# Mutating a nanobody against an ASCH domain

The target is an ASCH domain-containing protein from candidate division MSBL1.

Target sequence: MDRLFVPLKTEPFQWFRSGKKKWELRGISSQFNRDTVVPSRSVELRKGYNGESIWGIVDCVETFGSLESVVDNLDFRAIIPPTETRGGFLSRAKELLSGYDEFIAFRVLIEDKEK

Starting nanobody, numbered sequentially along the chain: QVQLQESGGGLVQAGGSLRLSCAASGSTSSFDSMGWYRQAPGKQREFVAISFEDRTMYAGSVKGRFTISRDNAKNTVYLQMNSLEPEDTAVYYCNVLLNLRTYWGQGTQVTVSA

The predicted pose of the binder on its target:
Amino acid sequence: MDRLFVPLKTEPFQWFRSGKKKWELRGISSQFNRDTVVPSRSVELRKGYNGESIWGIVDCVETFGSLESVVDNLDFRAIIPPTETRGGFLSRAKELLSGYDEFIAFRVLIEDKEK
Amino acid sequence: QVQLQESGGGLVQAGGSLRLSCAASGSTSSFDSMGWYRQAPGKQREFVAISFEDRTMYAGSVKGRFTISRDNAKNTVYLQMNSLEPEDTAVYYCNVLLNLRTYWGQGTQVTVSA
């Protein structure tokens, strides 16, 4: 399919909408990997599976072998905006991505409805 | 298999205009997206403009000054660049997406003098 479907919980969805969140971080899976998440692919960010959507594109893509390397290379506040420290980010990310050994981060450029 | 040919770059004074073209060959299918990125010396490649489906998107720094368009019959994407500023100086790269594979042109230099 032409678009990358990204279902999100309410808070991450609102963070993208507000512009505070720039990067989506996922464990590598059949849905999210270097073959499916590619630059210039259109993205549908959807609140849950049945909620409203905002659209954008994948700007750039990075893969990581650990969450520590994510925070060493990316601004963690652009991933989980409420986190204020490296340790705070890691604690929340390890909980959210429990069970994954490899990670993919992609920056989403959101369509600007107001010119 | 997919090959991209950019043209239209060059040297222009601030306030001037240029039109970039990128012709894509090696596919009979329409491209899912066609767009432009740029890279200034010492900086990372950055998004400029993209055309996909019925949508266009622009980087904030070029919105209102640049216009992207495409001719699907020719598999060609254009970037009309008006009101150019020295900050627009960069190598401009064509980018296309087909079947989840991205293809990049070799780049064309745009230099905007004060």
């Amino acid at each position: 399919m032409d678009r990358l479907f990204v279902p999100l919980k309410t808070e991450p969805f609102q963070w993208f909408r507000s512009g505070k969140k720039k990067w989506e971080l996922r464990g590598i899976s059949s849905q999210f990997n270097r073959d499916t998440v590619v630059p210039s692919r259109s993205v549908e960010l959807r609140k849950g599976y049945n909620g409203e959507s905002i659209w954008g594109i994948v700007d750039c893509v990075e893969t990581f072998g650990s969450l520590e390397s994510v925070v060493d290379n990316l601004d963690f506040r652009a991933i989980i905006p409420p986190t204020e420290t490296r340790g705070g980010f890691l604690s929340r990310a390890k909980e959210l991505l429990s069970g994954y050994d490899e990670f993919i981060a992609f920056r989403v450029l959101i369509e600007d409805k107001e010119k | 298999q997919v090959q991209l040919q950019e043209s239209g770059g060059g040297l222009v004074q601030a306030g001037g205009s240029l039109r970039l073209s990128c012709a894509a060959s090696g596919s009979t299918s329409s491209f899912d997206s066609m767009g432009w990125y740029r890279q200034a010396p010492g900086k990372q490649r950055e998004f400029v403009a993209i055309s996909f489906e019925d949508r266009t998107m622009y980087a904030g720094s070029v919105k209102g000054r640049f216009t992207i368009s495409r001719d699907n019959a020719k598999n060609t994407v254009y970037l009309q660049m008006n009101s150019l500023e020295p900050e627009d100086t960069a190598v401009y790269y064509c980018n296309v997406l087909l079947n989840l594979r991205t293809y990049w042109g070799q780049g064309t230099q745009v230099t905007v003098s004060a």

All structures here are predicted, and every statement about binding is computed from them rather than measured.

## CDR1, CDR2 and the strand around target S40

The first mutant, R55H+N95K, is predicted to bind about as well as the starting design, which remains the incumbent. In CDR2, histidine trades R55's salt bridge to target E111 for a hydrogen bond and still lies against target W55. In CDR3, lysine preserves N95's hydrogen bond to target S40. Binder D32 gains hydrogen bonds to target S42, while framework Y37 and F47 lose their contacts, so gains and losses may cancel.

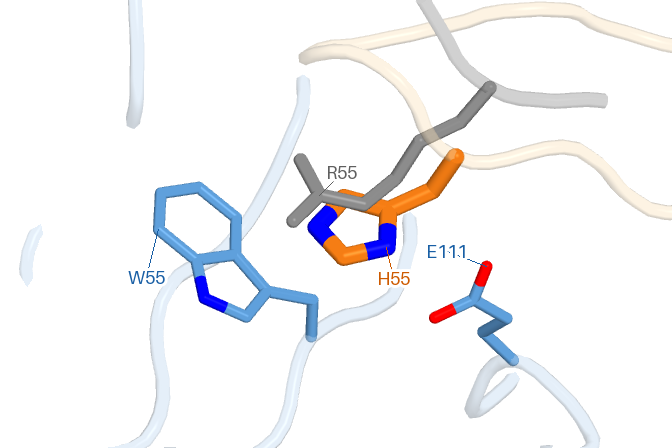
R55H beside target W55 and E111, with the old side chain in gray, the new one in orange and target residues in blue. Throughout, dashed lines are the polar contacts of just the one model drawn; the description keeps to bonds found in a majority of the models.

With S33A, the modelled interaction gets stronger, and this mutant becomes the incumbent. The CDR1 serine donates a hydrogen bond to the backbone of target S40, which alanine only grazes. Meanwhile binder R55 leaves target W55 and hydrogen-bonds to target S42, and framework W104 settles against target P39. The benefit may come from this adjusted fit.

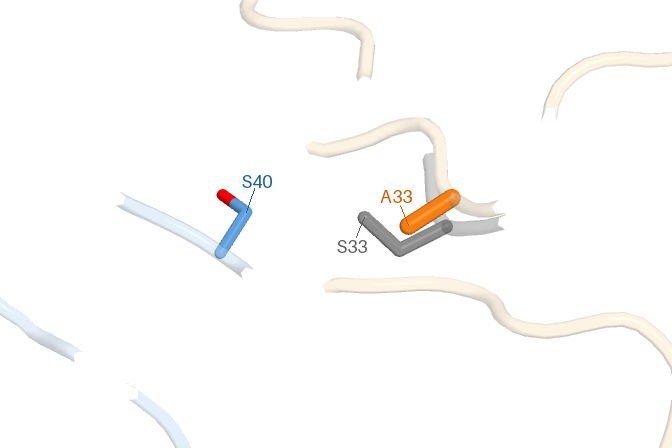
S33A beside target S40.

I50E+R55H+L100E is computed to be strongly unfavorable, with no reliable placement on the target. In the incumbent, CDR2 I50 rests on target S40, R55 pairs with target E111, and CDR3 L100 lies along target R41. Charging two hydrophobic contact residues could carry a large desolvation cost, but the three effects cannot be separated.

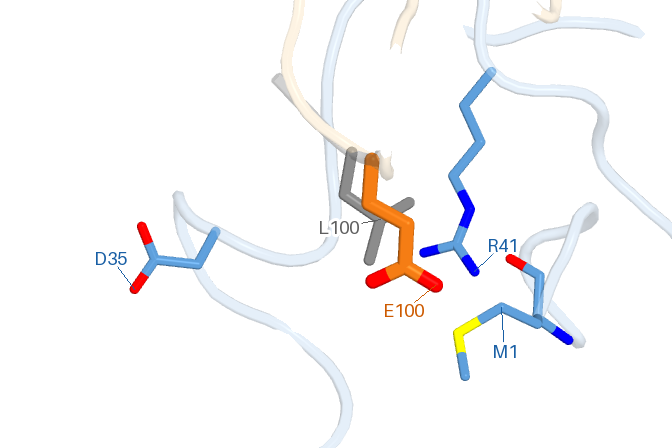
L100E laid onto the incumbent's pose, with target M1, D35 and R41.

S30I+F52L is predicted to bind better and is carried forward. CDR1 position 30 has no lasting target contact as either residue. In CDR2, F52 presses against target S42 and I57, whereas the smaller leucine only brushes target S40, I57 and E111. Binder R55 now packs against E111 as well as pairing with its charge. Removing the ring may make room for this, though neither mutation is tested alone.

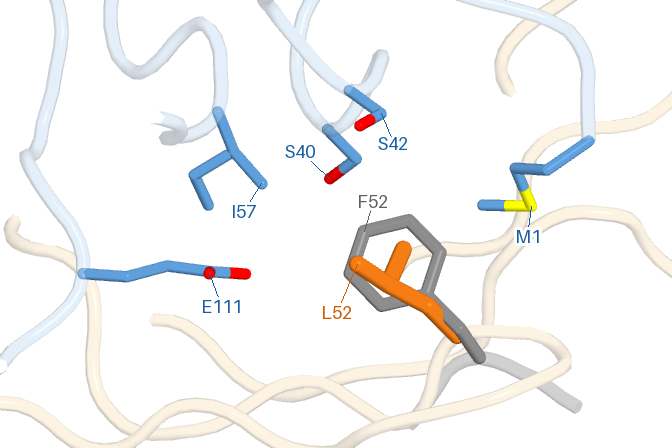
F52L among target M1, S40, S42, I57 and E111.

For R55Y+L97Q, the modelled interaction gets much weaker and the pose becomes uncertain. Tyrosine cannot reproduce R55's salt bridge to target E111, and glutamine puts a polar amide where CDR3 L97 lies against target R41. Either change could be responsible.

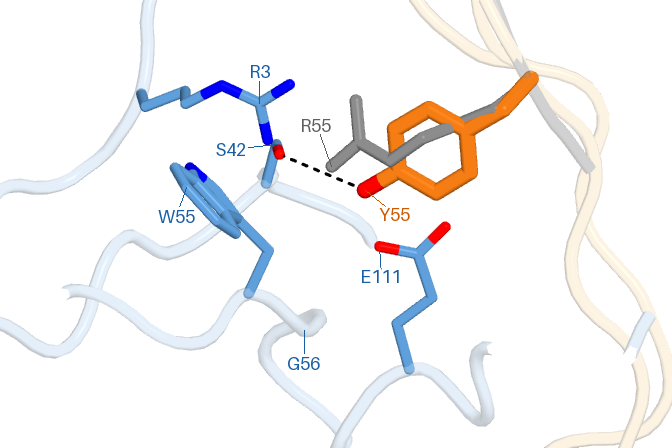
R55Y with target R3, S42, W55, G56 and E111.

## The surfaces at target R41 and I57

L100G is computed to be unfavorable. The leucine covers part of target R41, while glycine makes only glancing contact with target D35 and V38. Arginine has a hydrocarbon stem beneath its charged tip, and losing a nonpolar partner for it plausibly explains the cost. Glycine may also loosen CDR3.

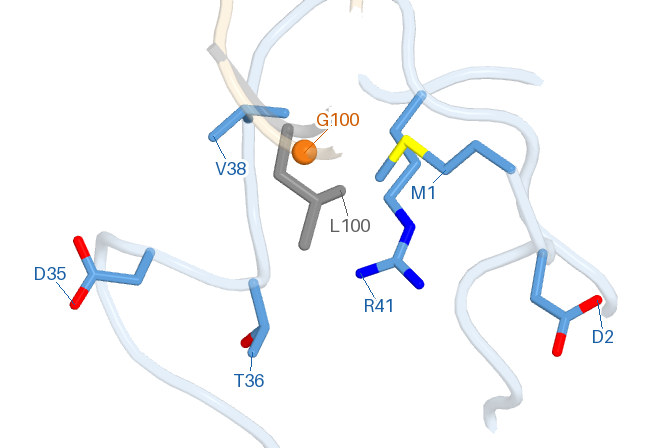
L100G near target D2, D35, V38 and R41.

E53S+M57I+L100G is predicted to bind much worse than the incumbent. In CDR2, serine gives up only E53's faint contact with target M1. Binder M57 spans target G56, I57, L109 and E111, but the shorter, branched isoleucine retains just E111. Binder I50 also loses target I57, and G100 again leaves R41. The drop exceeds that of L100G alone, suggesting an added cost from uncovering the hydrophobic patch, although E53S may contribute.

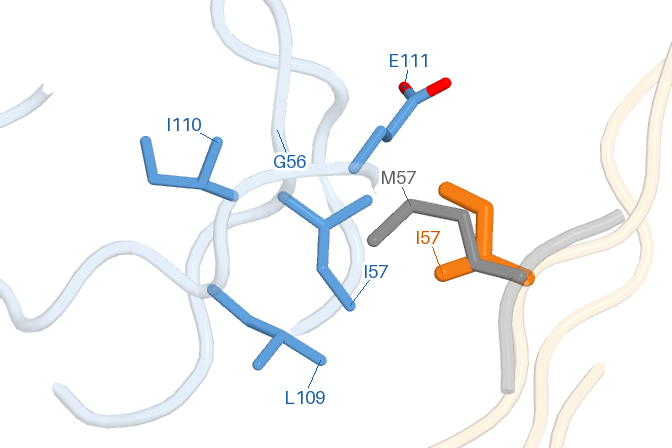
M57I facing target G56, I57, L109, I110 and E111.

L97Y makes the modelled interaction much weaker. Where leucine packs only against target R41, tyrosine reaches target D2, V38 and S40 too, and hydrogen-bonds to D2 and R41. Binder R55, however, loses its hydrogen bond to target S42. The ring may disturb the wider fit, but the contacts do not fully explain the drop. More contacts need not mean a better design.

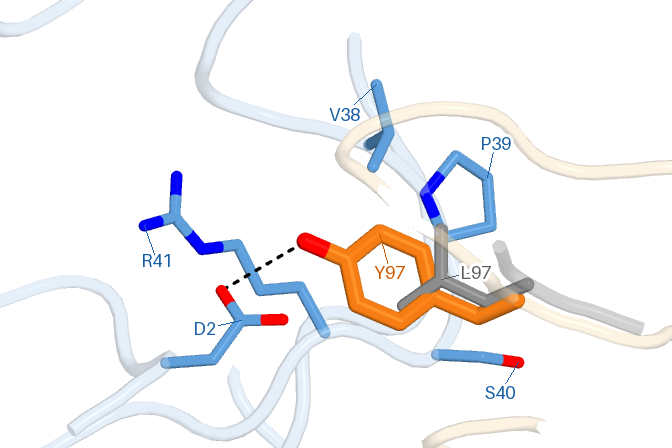
L97Y among target D2, V38, P39, S40 and R41.

On its own, M57Q is computed to be highly unfavorable, and no dependable pose emerges. Glutamine is close to methionine in length but brings an amide to the nonpolar side chains of target I57 and L109. Taken with the isoleucine mutant, this suggests that the position needs both reach and hydrophobicity.

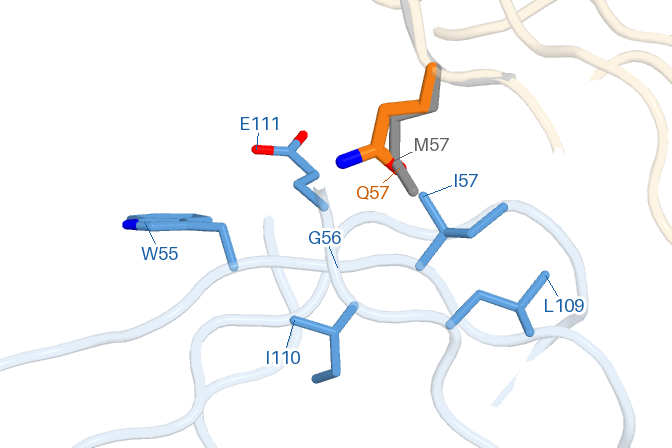
M57Q laid onto the incumbent's pose, near target G56, I57, L109 and E111.

I50H+R55K is predicted to bind far worse, again without a trustworthy pose. Histidine puts a polar ring where I50 fits against target S40 and I57. Lysine keeps R55's charge but lacks the broad guanidinium group suited to engaging target S42 and E111 together. Since histidine at 55 is tolerated in the first mutant, position 50 is a reasonable suspect, but it is not isolated.

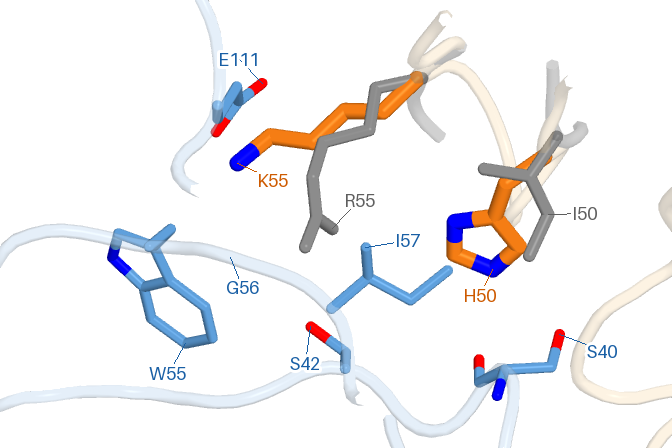
R55K and I50H with target S40, S42, W55, I57 and E111.

## CDR3 and the target loop at V38 and P39

T102L leaves the modelled interaction essentially unchanged, and the incumbent stays. At this CDR3 position, leucine sits against target V38 and P39 just as threonine does. Binder Y37 loses its hydrogen bond to target S40, and binder W104 comes away from P39, perhaps offsetting any benefit of a more hydrophobic side chain.

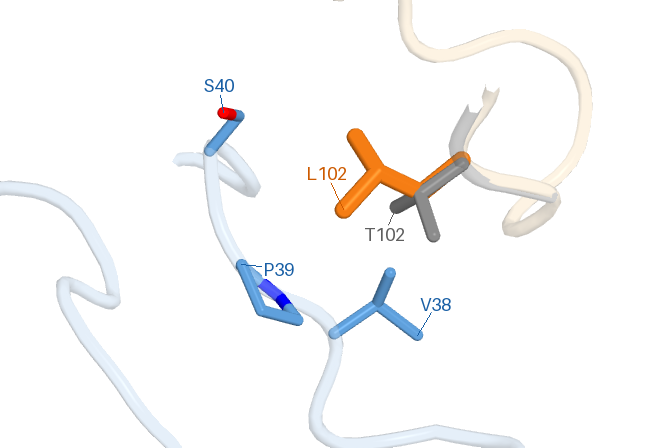
T102L beside target V38, P39 and S40.

D32V+L97Q is computed to be very unfavorable. CDR1 position 32 makes no persistent target contact before or after. Glutamine at 97 merely skims target D2, V38, S40 and R41, giving up leucine's firm contact with R41. That loss is the likelier cause, though valine could alter the shape of CDR1.

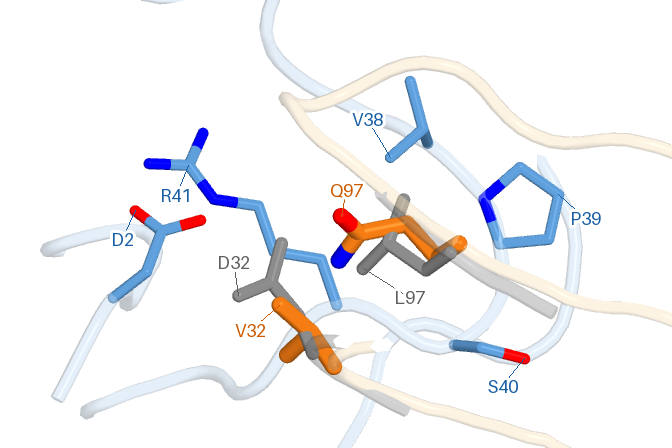
L97Q and D32V with target D2, V38, S40 and R41.

The modelled interaction also gets far weaker with D32E+L97I. Glutamate reaches just far enough to graze target D2, a like charge. Isoleucine keeps the contact with target R41 and adds S40, so lost packing is no explanation. Charge repulsion or isoleucine's branching near the backbone could matter, but the cause is unresolved.

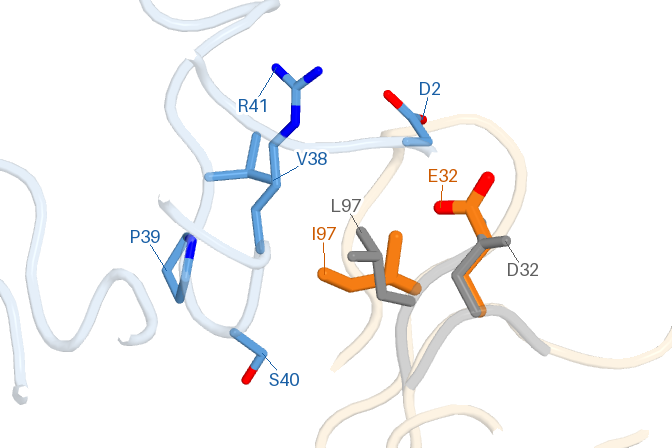
L97I and D32E with target D2, V38, S40 and R41.

T28D+E53T+T102V is predicted to bind better and takes over as the incumbent. CDR1 position 28 stays clear of the target, and threonine at 53 drops a marginal contact with target M1. Valine at 102 replaces a hydroxyl with a methyl and packs against target V38, though no longer P39. A nonpolar match of threonine's size may help, as may removing E53's charge near the target's acidic N-terminal region, but no single mutation can be credited.

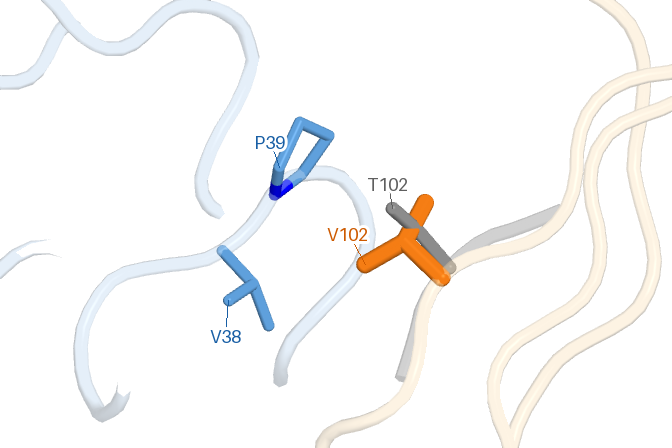
T102V beside target V38 and P39.

## CDR2 and CDR3 around target S40 and R41

L52P+D54Y+L97R is computed to be heavily unfavorable. Proline loses L52's light contacts and constrains the CDR2 backbone, while tyrosine at 54 exchanges a faint contact with target M1 for faint ones with target S42 and W55. Arginine at 97 forms a salt bridge to target D2 but also lies against the like-charged target R41. Binder Y37 and R55 lose their hydrogen bonds to target S40 and S42, suggesting a disturbance that the new salt bridge cannot repay.

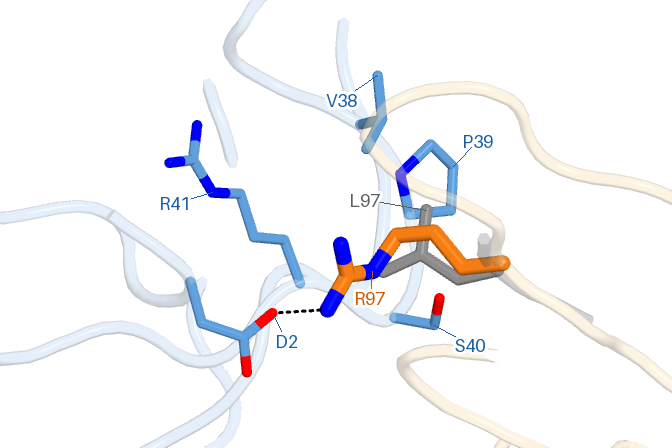
L97R among target D2, V38, P39, S40 and R41.

T56I+N99S makes no clear difference to predicted binding and is not kept. Neither CDR2 position 56 nor CDR3 position 99 holds a steady target contact before or after, which fits their apparent tolerance.

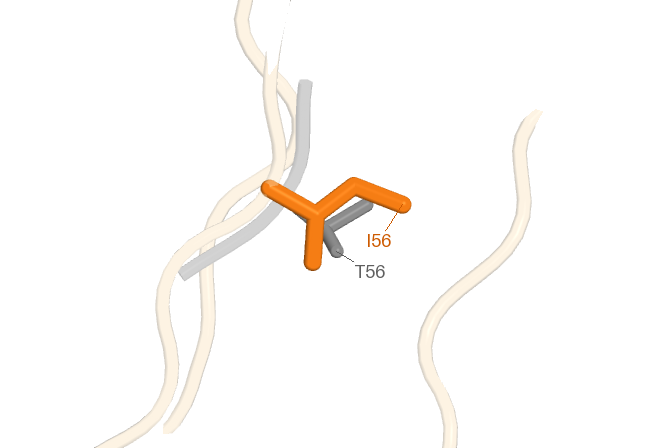
T56I, with no target residue close enough to be drawn.

With I50Y+N95R+V102I, predicted binding is much worse and the nanobody has no well-defined placement. All three side chains grow: I50 ordinarily meets target S40 and I57, N95 hydrogen-bonds to S40, and V102 touches target V38. Crowding around S40 is plausible. Earlier mutants accommodate lysine at 95 and leucine at 102, which casts suspicion on position 50 without proving it.

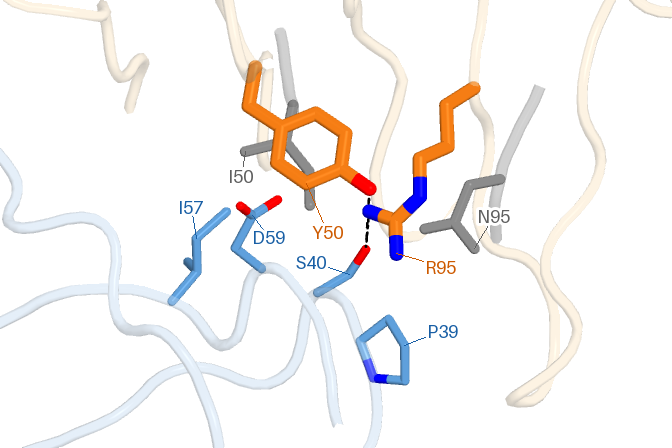
I50Y and N95R with target P39, S40, I57 and D59.

## The whole interface

The best design carries T28D+S30I+S33A+F52L+E53T+T102V. It has a confidently modelled interface and is predicted to bind far better than the starting nanobody.

Final sequence: QVQLQESGGGLVQAGGSLRLSCAASGSDSIFDAMGWYRQAPGKQREFVAISLTDRTMYAGSVKGRFTISRDNAKNTVYLQMNSLEPEDTAVYYCNVLLNLRVYWGQGTQVTVSA

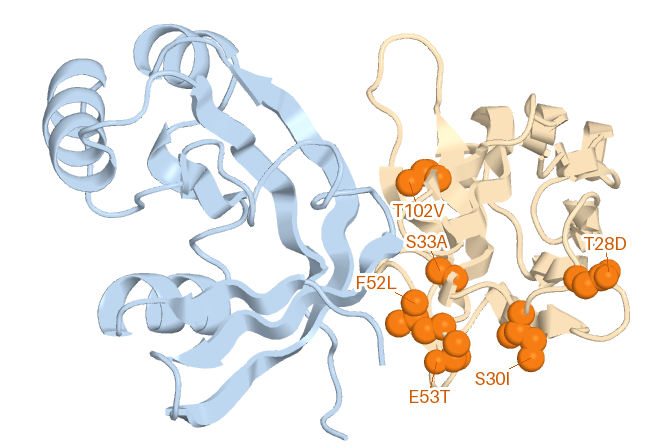
The final complex, with the target in pale blue, the binder in pale orange and side chains that differ from the start as orange spheres.

The predictions favor nonpolar cover for target I57 and L109, supplied by binder F47, I50 and especially the long, flexible M57. They favor leucines at binder 97 and 100 against target R41, with V102 and W104 meeting target V38 and P39. Polar contacts complete the site: binder Y37 and N95 hydrogen-bond to target S40, R55 engages target S42 and E111, and framework K63 pairs with target D112. Alanine is preferred to serine at binder 33, while leucine at 52 and valine at 102 are supported only in combination with other mutations.

The predictions argue against a polar residue at binder 57, glycine at 100 and an aromatic ring at 97. Every mutant that replaces I50 or L97 is computed to be much worse, though most carry other changes too. Extra hydrogen bonds or salt bridges are not favored when they come at the expense of the existing fit.